# Mutating an antibody Fv against a phage tail assembly chaperone-like protein

The target is a phage tail assembly chaperone-like domain-containing protein from an Alphaproteobacteria bacterium, possibly just one domain of it. The Fv sits on a helical stretch in its C-terminal half and the loop that follows. Every structure here, and every gain, loss or tie, is a computational estimate rather than a measurement.

Target: MIMENFYIGQDLGLNYAPEAAVWCNCNNAVLQKTNEGHWIISASVIDTADAAKDARIRRNALLSASDWTQLPNAPLSAEEKARWEQYRQHLRDIPKQSGFPTAIDWQEP

Starting Fv: VH: QVQLVQSGAEVKKPGSSVKVSCKASGGNFIKSTISWVRQAPGQGLEWMGGILTVLGTANYAQKFQGRVTITADESTSTAYMELSSLRSEDTAVYYCARFDLVDSPFALDVWGKGTTVTVSS VL: QSVLTQPPSVSAAPGQKVTISCSGSSSYNLGYFASWYQQLPGTAPKLLIYDNNKRPSGIPDRFSGSKSGTSATLGITGLQTGDEADYYCGTPDVSNPRIMVFGGGTKLTVL

Predicted complex (target, then binder):
Amino acid sequence: MIMENFYIGQDLGLNYAPEAAVWCNCNNAVLQKTNEGHWIISASVIDTADAAKDARIRRNALLSASDWTQLPNAPLSAEEKARWEQYRQHLRDIPKQSGFPTAIDWQEP
Amino acid sequence: QVQLVQSGAEVKKPGSSVKVSCKASGGNFIKSTISWVRQAPGQGLEWMGGILTVLGTANYAQKFQGRVTITADESTSTAYMELSSLRSEDTAVYYCARFDLVDSPFALDVWGKGTTVTVSS
Amino acid sequence: QSVLTQPPSVSAAPGQKVTISCSGSSSYNLGYFASWYQQLPGTAPKLLIYDNNKRPSGIPDRFSGSKSGTSATLGITGLQTGDEADYYCGTPDVSNPRIMVFGGGTKLTVL
């Protein structure tokens, strides 16, 4: 099946083929039903509460994975320690970003 | 480029132990976790445990707690996995793999070629 | 039984597209940090996708990853006979990300 014949905004009518659902899952899209009963391919709308929850889980995991950098005997130069401290502070401040939770600047360590 | 070189195949009797080595080169051993993953014939991947090399602290899957010991030697950039009280069910290929704490978080980005351990009476 | 559920097999013809699903549970949420591994016959696994949708250097863009809720999906387009392999999803444990879990694996057959 050629998946490229589906597109955002397409009206699939009263029924849709399973291939449309597969395409949506692979292309950051969802199927939405109109008041007239038609199925439309739409861009995925992220629930802000779910996005905030996911962002905090990701942030907490990144903090946990970098805890070793905060140990007194970590094998890091003073410059490397400072970079890790800055990165970890950036992580803690992610919920304070103006774009949180839909447009997050994650930065890399 | 990072490589993990594992020790050779082993044939063991039930009730004995095996110790497999995994030498890292081309990367920063201390800034990683070395994991051990086994695969019995025709079966899937099974995570056994891993060691945070900077601390020498290991975590183990519950199934292997008490039978597996994972250690690391920073001076040789080598991790070891020892599995005791071997049974025929422990016949498998044992892989070491790197869990990079910096560049590829939470994924095993480099794998050894595997060490076949055969347990037979 | 694996805590991450994958279909045991999928198949498609050369040039086609397939997807491979990986479903977690309330205890293992793949929207966290999903990874995908390819194991060609007789070889060690190789990382294909990390951090849900990122490709390591050297992995072609016909391999893609996505997530939704507790589920992750690997997409492979332009199938080649050389793609015939076992595919595994993986994720770290939420409470201790030094612990890794794998799905049961999916055998891809290219017919």

Numbering is sequential along each chain, not by an antibody scheme. Each variant is built on the baseline, meaning the best design so far.

## Heavy-chain L55→N

Heavy-chain L55, in CDR-H2, rests against target L71. Bottom line on L55→N: predicted binding is about the same.

Asparagine still reaches L71, which suggests this contact doesn't need a fully hydrophobic side chain. Elsewhere, heavy-chain V54 loses target W68, while light-chain Y32 gains contact with target R58, including a backbone hydrogen bond. The baseline keeps leucine.

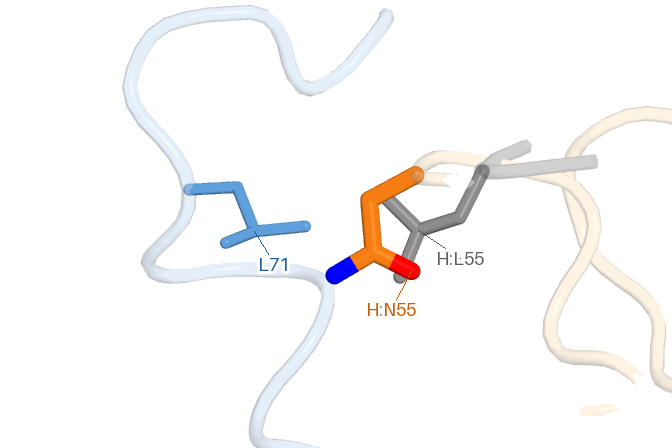
Heavy-chain L55→N beside target L71, with the old side chain in gray, the new one in orange and target residues in blue. Only one of the repeated predictions is pictured each time, with dashes for its possible hydrogen bonds; the discussion ignores those that don't recur across predictions.

## Heavy-chain F106→L

Heavy-chain F106, in CDR-H3, lies across target A61, L62 and A65. Following F106→L, the Fv is expected to bind about as tightly as the baseline.

The pose shifts, and leucine only grazes A61 and A65, so the aromatic ring seems dispensable. The mutation isn't adopted here.

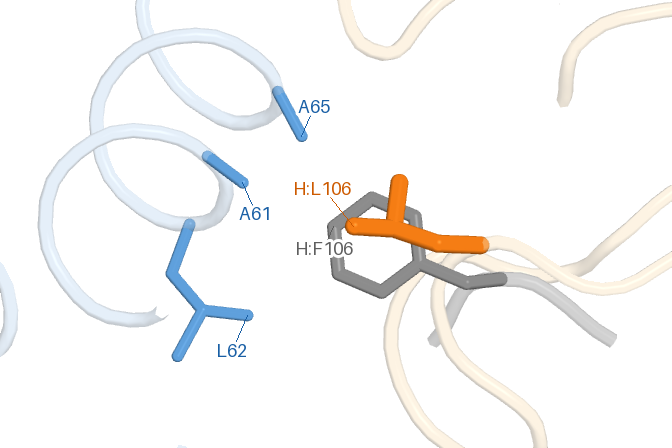
Heavy-chain F106→L with target A61, L62 and A65.

## Heavy-chain N28→S

Heavy-chain N28, in CDR-H1, has no lasting contact with the target. In simulations, the N28→S variant binds roughly as favorably as the baseline.

Serine makes no steady contact either, as you might expect of a small polar swap outside the interface. Heavy-chain I30 and L101 lose target P75 and W68 respectively, and light-chain Y32 gains its backbone hydrogen bond to target R58. The baseline stands.

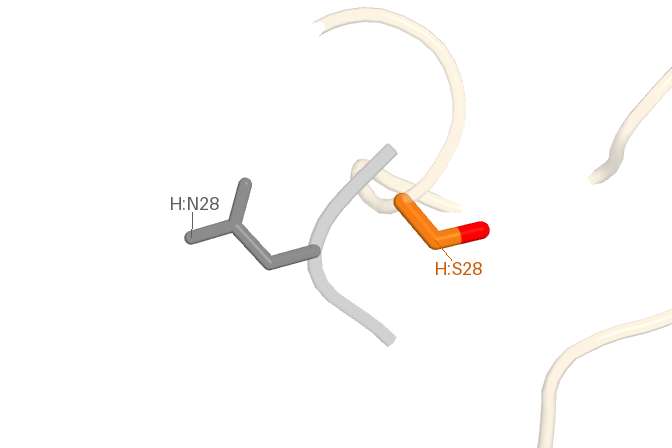
Heavy-chain N28→S, with no target residue near enough to draw.

## Light-chain F33→E and P97→H

Light-chain F33, in CDR-L1, covers target R58, A61 and L62, and light-chain P97, in CDR-L3, touches target S64. With both mutations, the modelled hold on the target loosens sharply.

No reliable pose emerges. Glutamate might pair with R58, but putting a charge against A61 and L62 is plausibly costly. Histidine could equally be at fault, and neither is kept.

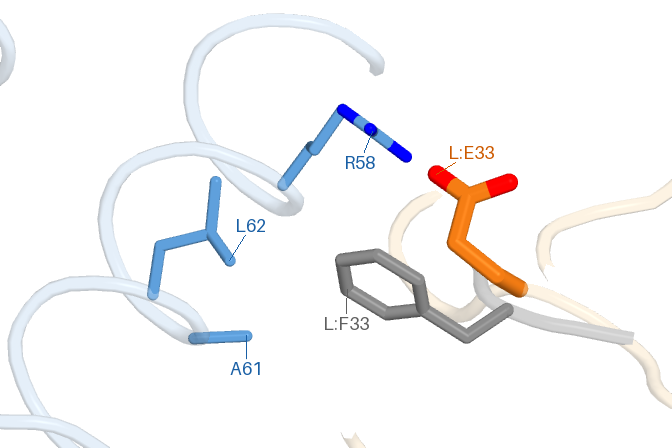
Light-chain F33→E laid onto the earlier pose, with target R58, A61 and L62.

## Heavy-chain I30→Y and light-chain F33→W

Heavy-chain I30, in CDR-H1, leans on target P75, and light-chain F33 covers target R58, A61 and L62. Flagging this pair: predicted to bind more loosely than the baseline.

The model can't place this variant with confidence. Both mutations add bulk at existing contacts, so crowding is possible at either. Both are dropped.

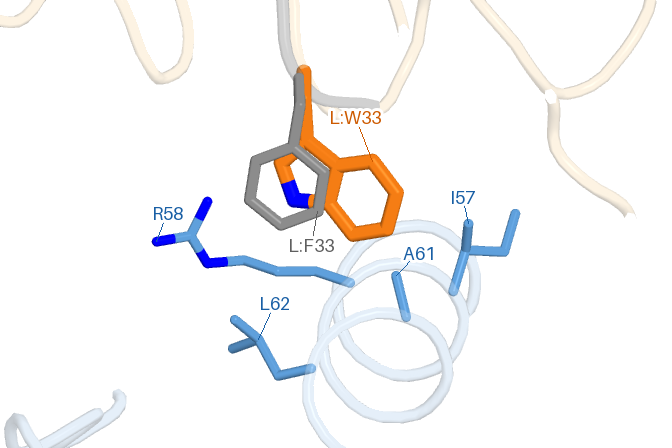
Light-chain F33→W laid onto the earlier pose, with target I57, R58, A61 and L62.

## Heavy-chain K31→L

Heavy-chain K31, in CDR-H1, lies against target W68 and forms a salt bridge with target E80. Introducing K31→L is predicted to lower binding greatly.

There is no trustworthy pose to inspect. Leucine offers hydrocarbon for W68 but lacks lysine's reach and charge, either of which could matter. Lysine stays.

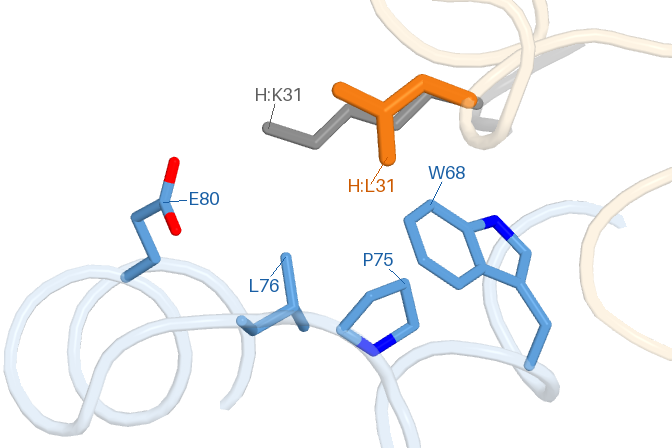
Heavy-chain K31→L laid onto the earlier pose, with target W68, P75, L76 and E80.

## Heavy-chain K31→V

The same lysine, spanning target W68 and E80, now becomes valine. Bottom line on K31→V: much poorer predicted binding.

The pose is again uncertain. A short, branched side chain probably can't stand in for a long, flexible one here, and the baseline is unchanged.

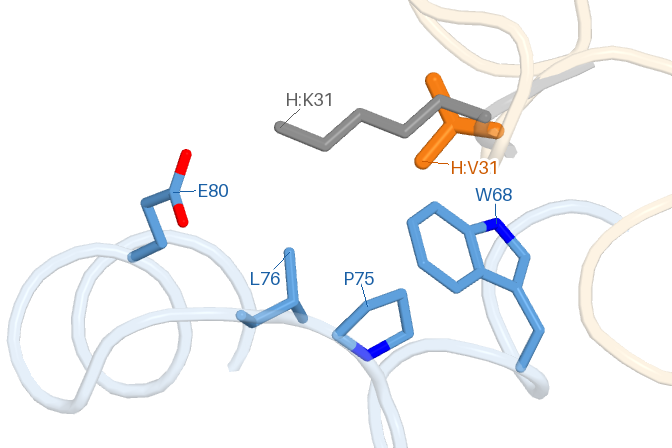
Heavy-chain K31→V laid onto the earlier pose, with target W68, P75, L76 and E80.

## Heavy-chain K31→R

Arginine keeps the positive charge that heavy-chain K31 presents to target E80, beside W68. Following K31→R, the Fv is expected to bind far less tightly.

This variant also lacks a dependable pose and is discarded. Charge alone evidently isn't enough, so lysine's slim shape may be what fits.

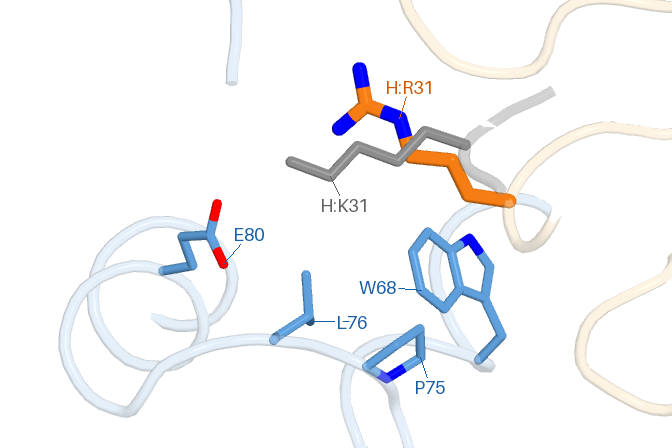
Heavy-chain K31→R with target W68, P75, L76 and E80.

## Heavy-chain L52→Y and F106→L

Heavy-chain L52, in CDR-H2, makes no steady target contact, while heavy-chain F106 covers target A61, L62 and A65. In simulations, this double variant binds about as favorably as the baseline.

Tyrosine just brushes target S64 and A65, and leucine rests on A61. Heavy-chain V102 loses target W84, and light-chain Y32 gains the backbone hydrogen bond to target R58. These small trades may cancel, and the pair isn't carried forward.

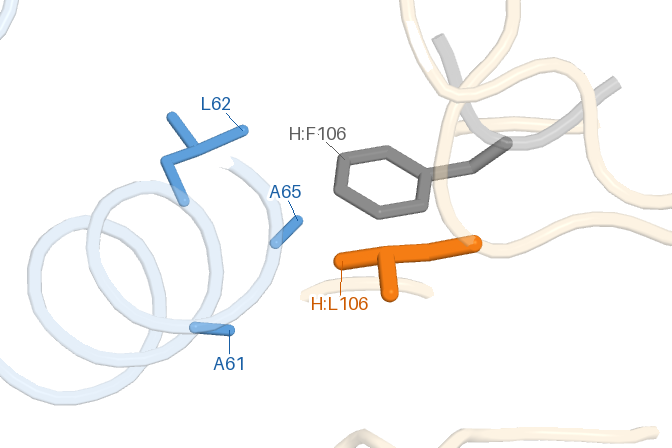
Heavy-chain F106→L with target A61, L62 and A65.

## Heavy-chain F99→E

Heavy-chain F99, at the base of CDR-H3, has no consistent contact with the target. With F99→E, the modelled hold tightens, and this becomes the baseline.

Glutamate makes no steady contact either, but the pose shifts. Light-chain Y28 meets target K53, while heavy-chain V54 leaves target W68 and heavy-chain F106 leaves target L62. The contacts don't explain the gain, though an indirect effect on CDR-H3 shape is possible.

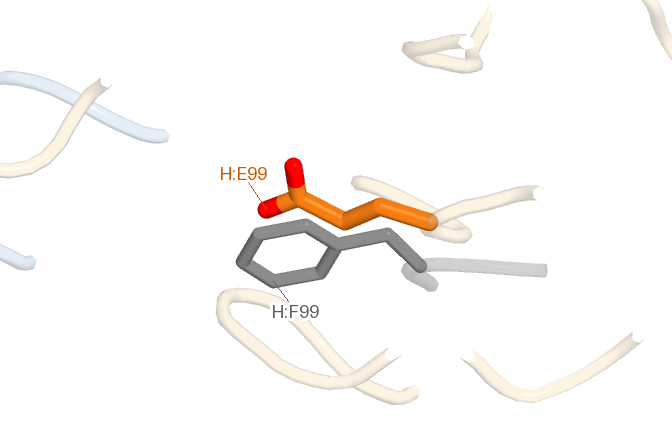
Heavy-chain F99→E, with no target residue close enough to show.

## Light-chain Y28→M and D51→T

Light-chain Y28, in CDR-L1, now touches target K53, and light-chain D51, in CDR-L2, forms a salt bridge with target R58. Flagging these two: predicted to be far looser than the baseline.

No convincing pose results. Threonine can't balance the charge on R58, which makes it a natural suspect, but neither mutation is tested alone. Both are rejected.

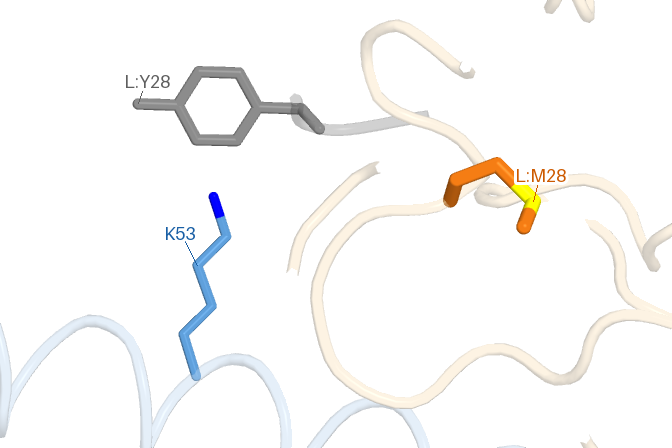
Light-chain Y28→M laid onto the earlier pose, with target K53.

## Heavy-chain L101→Q

Heavy-chain L101, in CDR-H3, sits against target W68. Introducing L101→Q is predicted to lower binding.

The pose moves, and glutamine only skims target A65, W68 and W84. Heavy-chain V54 and L55 pick up W68, and heavy-chain K31 regains target E80 but loses P75. Light-chain Y28 loses target K53. A polar amide is probably a poorer partner for the indole ring, so leucine remains.

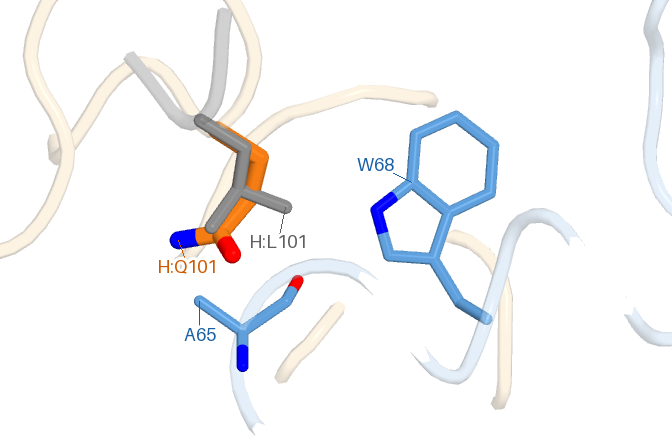
Heavy-chain L101→Q with target A65 and W68, the old binder laid onto the new pose.

## Heavy-chain V54→I

In the baseline, heavy-chain V54 of CDR-H2 contacts target L71. Bottom line on V54→I: improved predicted binding, and a new baseline.

Isoleucine keeps L71 and also reaches target W68 and A74. Its extra carbon likely fills space along this hydrophobic loop while preserving valine's branching. Light-chain Y32 gains the backbone hydrogen bond to target R58, and light-chain Y28 loses target K53.

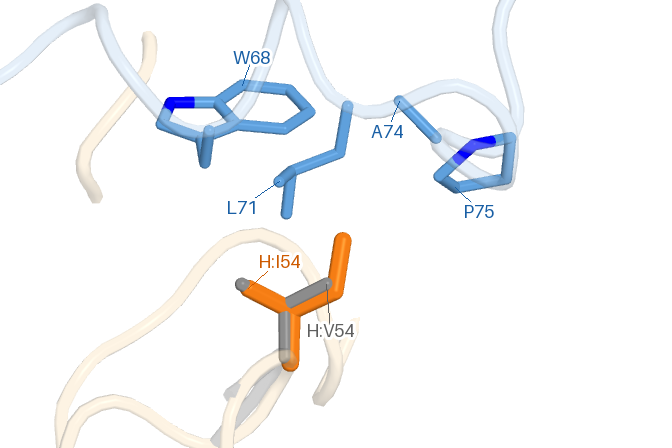
Heavy-chain V54→I with target W68, L71, A74 and P75, the old binder laid onto the new pose.

## Heavy-chain K31→R on the current baseline

Heavy-chain K31 now lies against target W68 and P75, without the E80 salt bridge. Following K31→R, the Fv is expected to bind less tightly.

Arginine holds W68 but loses P75. This supports the idea that lysine's fit matters beyond its charge, and lysine is retained.

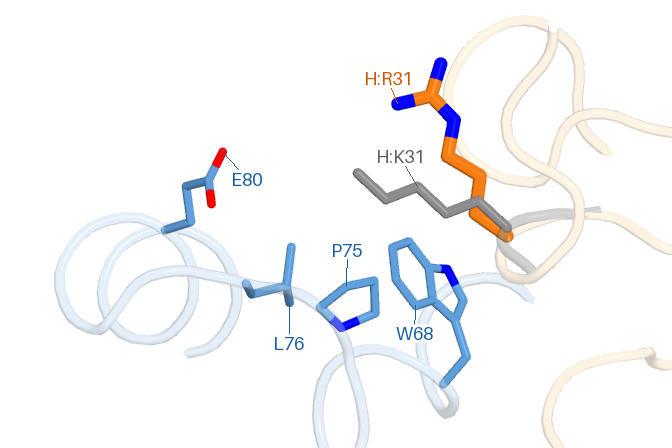
Heavy-chain K31→R with target W68, P75, L76 and E80.

## Heavy-chain L101→W

Heavy-chain L101 still rests on target W68. In simulations, the L101→W variant binds much less favorably than the baseline.

Tryptophan also contacts W68, and heavy-chain I54 loses target A74, which hardly accounts for so large a drop. Taken with glutamine, this suggests the spot needs something both nonpolar and modest in size. Leucine stays.

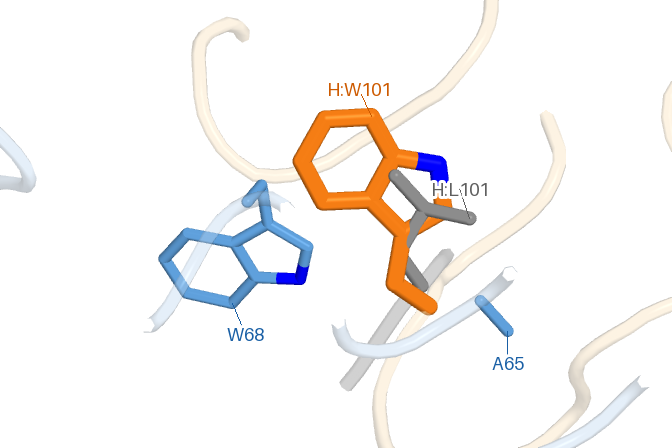
Heavy-chain L101→W with target A65 and W68.

## Heavy-chain F106→L and light-chain Y32→V

Heavy-chain F106 contacts target A61 and A65. Light-chain Y32, in CDR-L1, contacts target I57 and A61 and has a backbone hydrogen bond to R58. With both mutations, the predicted hold tightens, and the pair enters the baseline.

Leucine keeps both alanines. Valine retains the hydrogen bond and nestles against target D54, I57 and R58, while heavy-chain I54 loses target W68. Smaller side chains may let the helix seat more closely. F106→L was neutral earlier, which hints at valine, but the background has changed and Y32→V is never tested alone.

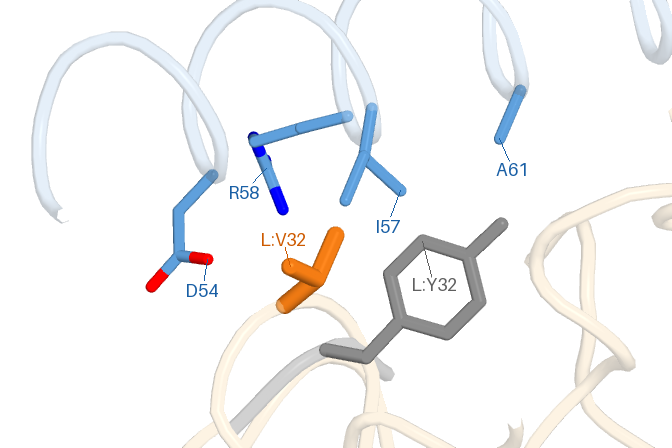
Light-chain Y32→V with target D54, I57, R58 and A61.

## Heavy-chain L55→P

Heavy-chain L55 still touches target L71. Flagging L55→P: predicted to be looser than the baseline.

Proline keeps L71, but neighboring heavy-chain I54 loses target L71, N73 and A74. A stray contact also appears between light-chain K17 and target P18. Since asparagine was tolerated, proline's backbone constraint is the likely problem, and the mutation is left out.

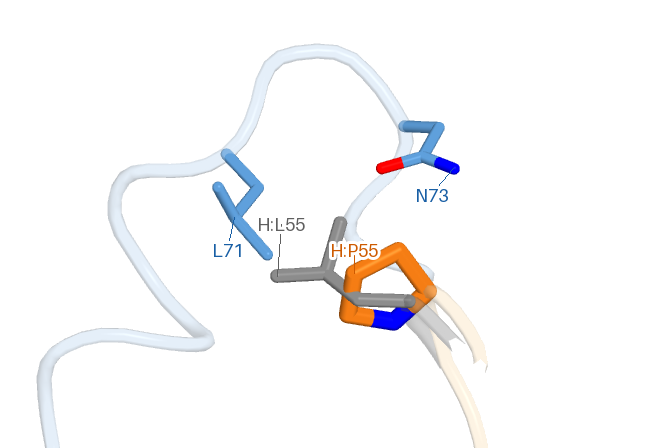
Heavy-chain L55→P with target L71 and N73, the old binder laid onto the new pose.

## The final design

The best design carries heavy-chain V54→I, F99→E and F106→L, plus light-chain Y32→V. It is predicted to bind far better than the starting Fv, with a confidently modelled interface.

Final Fv: VH: QVQLVQSGAEVKKPGSSVKVSCKASGGNFIKSTISWVRQAPGQGLEWMGGILTILGTANYAQKFQGRVTITADESTSTAYMELSSLRSEDTAVYYCAREDLVDSPLALDVWGKGTTVTVSS VL: QSVLTQPPSVSAAPGQKVTISCSGSSSYNLGVFASWYQQLPGTAPKLLIYDNNKRPSGIPDRFSGSKSGTSATLGITGLQTGDEADYYCGTPDVSNPRIMVFGGGTKLTVL

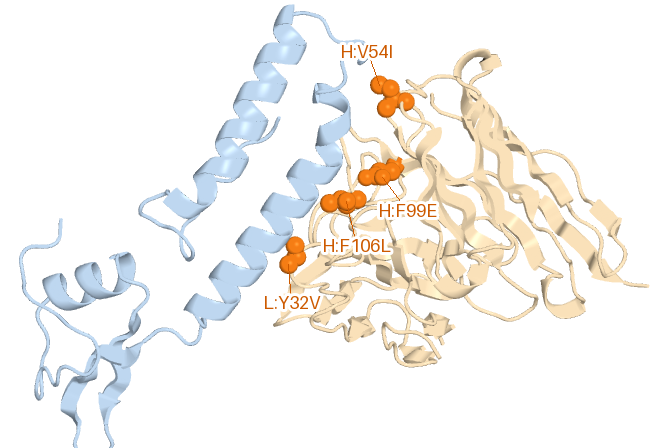
The final complex, with the target pale blue, the binder pale orange and side chains that differ from the start as orange spheres.

## What the predictions favor against this target

Around target W68 and the L71–P75 loop, the predictions favor medium-sized aliphatic side chains: heavy-chain I54 on the loop and L101 on W68, supported by I30, L55 and V102. Heavy-chain 31 prefers lysine, even without its salt bridge.

Along the target's D54–A65 helix, they favor compact nonpolar residues at light-chain 32 and heavy-chain 106, adopted together. Light-chain F33 and the salt bridge from light-chain D51 to target R58 look worth keeping, though both were mutated only in pairs. The final model adds a hydrogen bond from light-chain N29 to target D54 and a salt bridge from light-chain K54 to target E108. Glutamate is favored at heavy-chain 99 despite making no steady contact.

On the heavy chain, the predictions argue against leucine, valine or arginine at 31, proline at 55, and polar or bulky replacements at 101.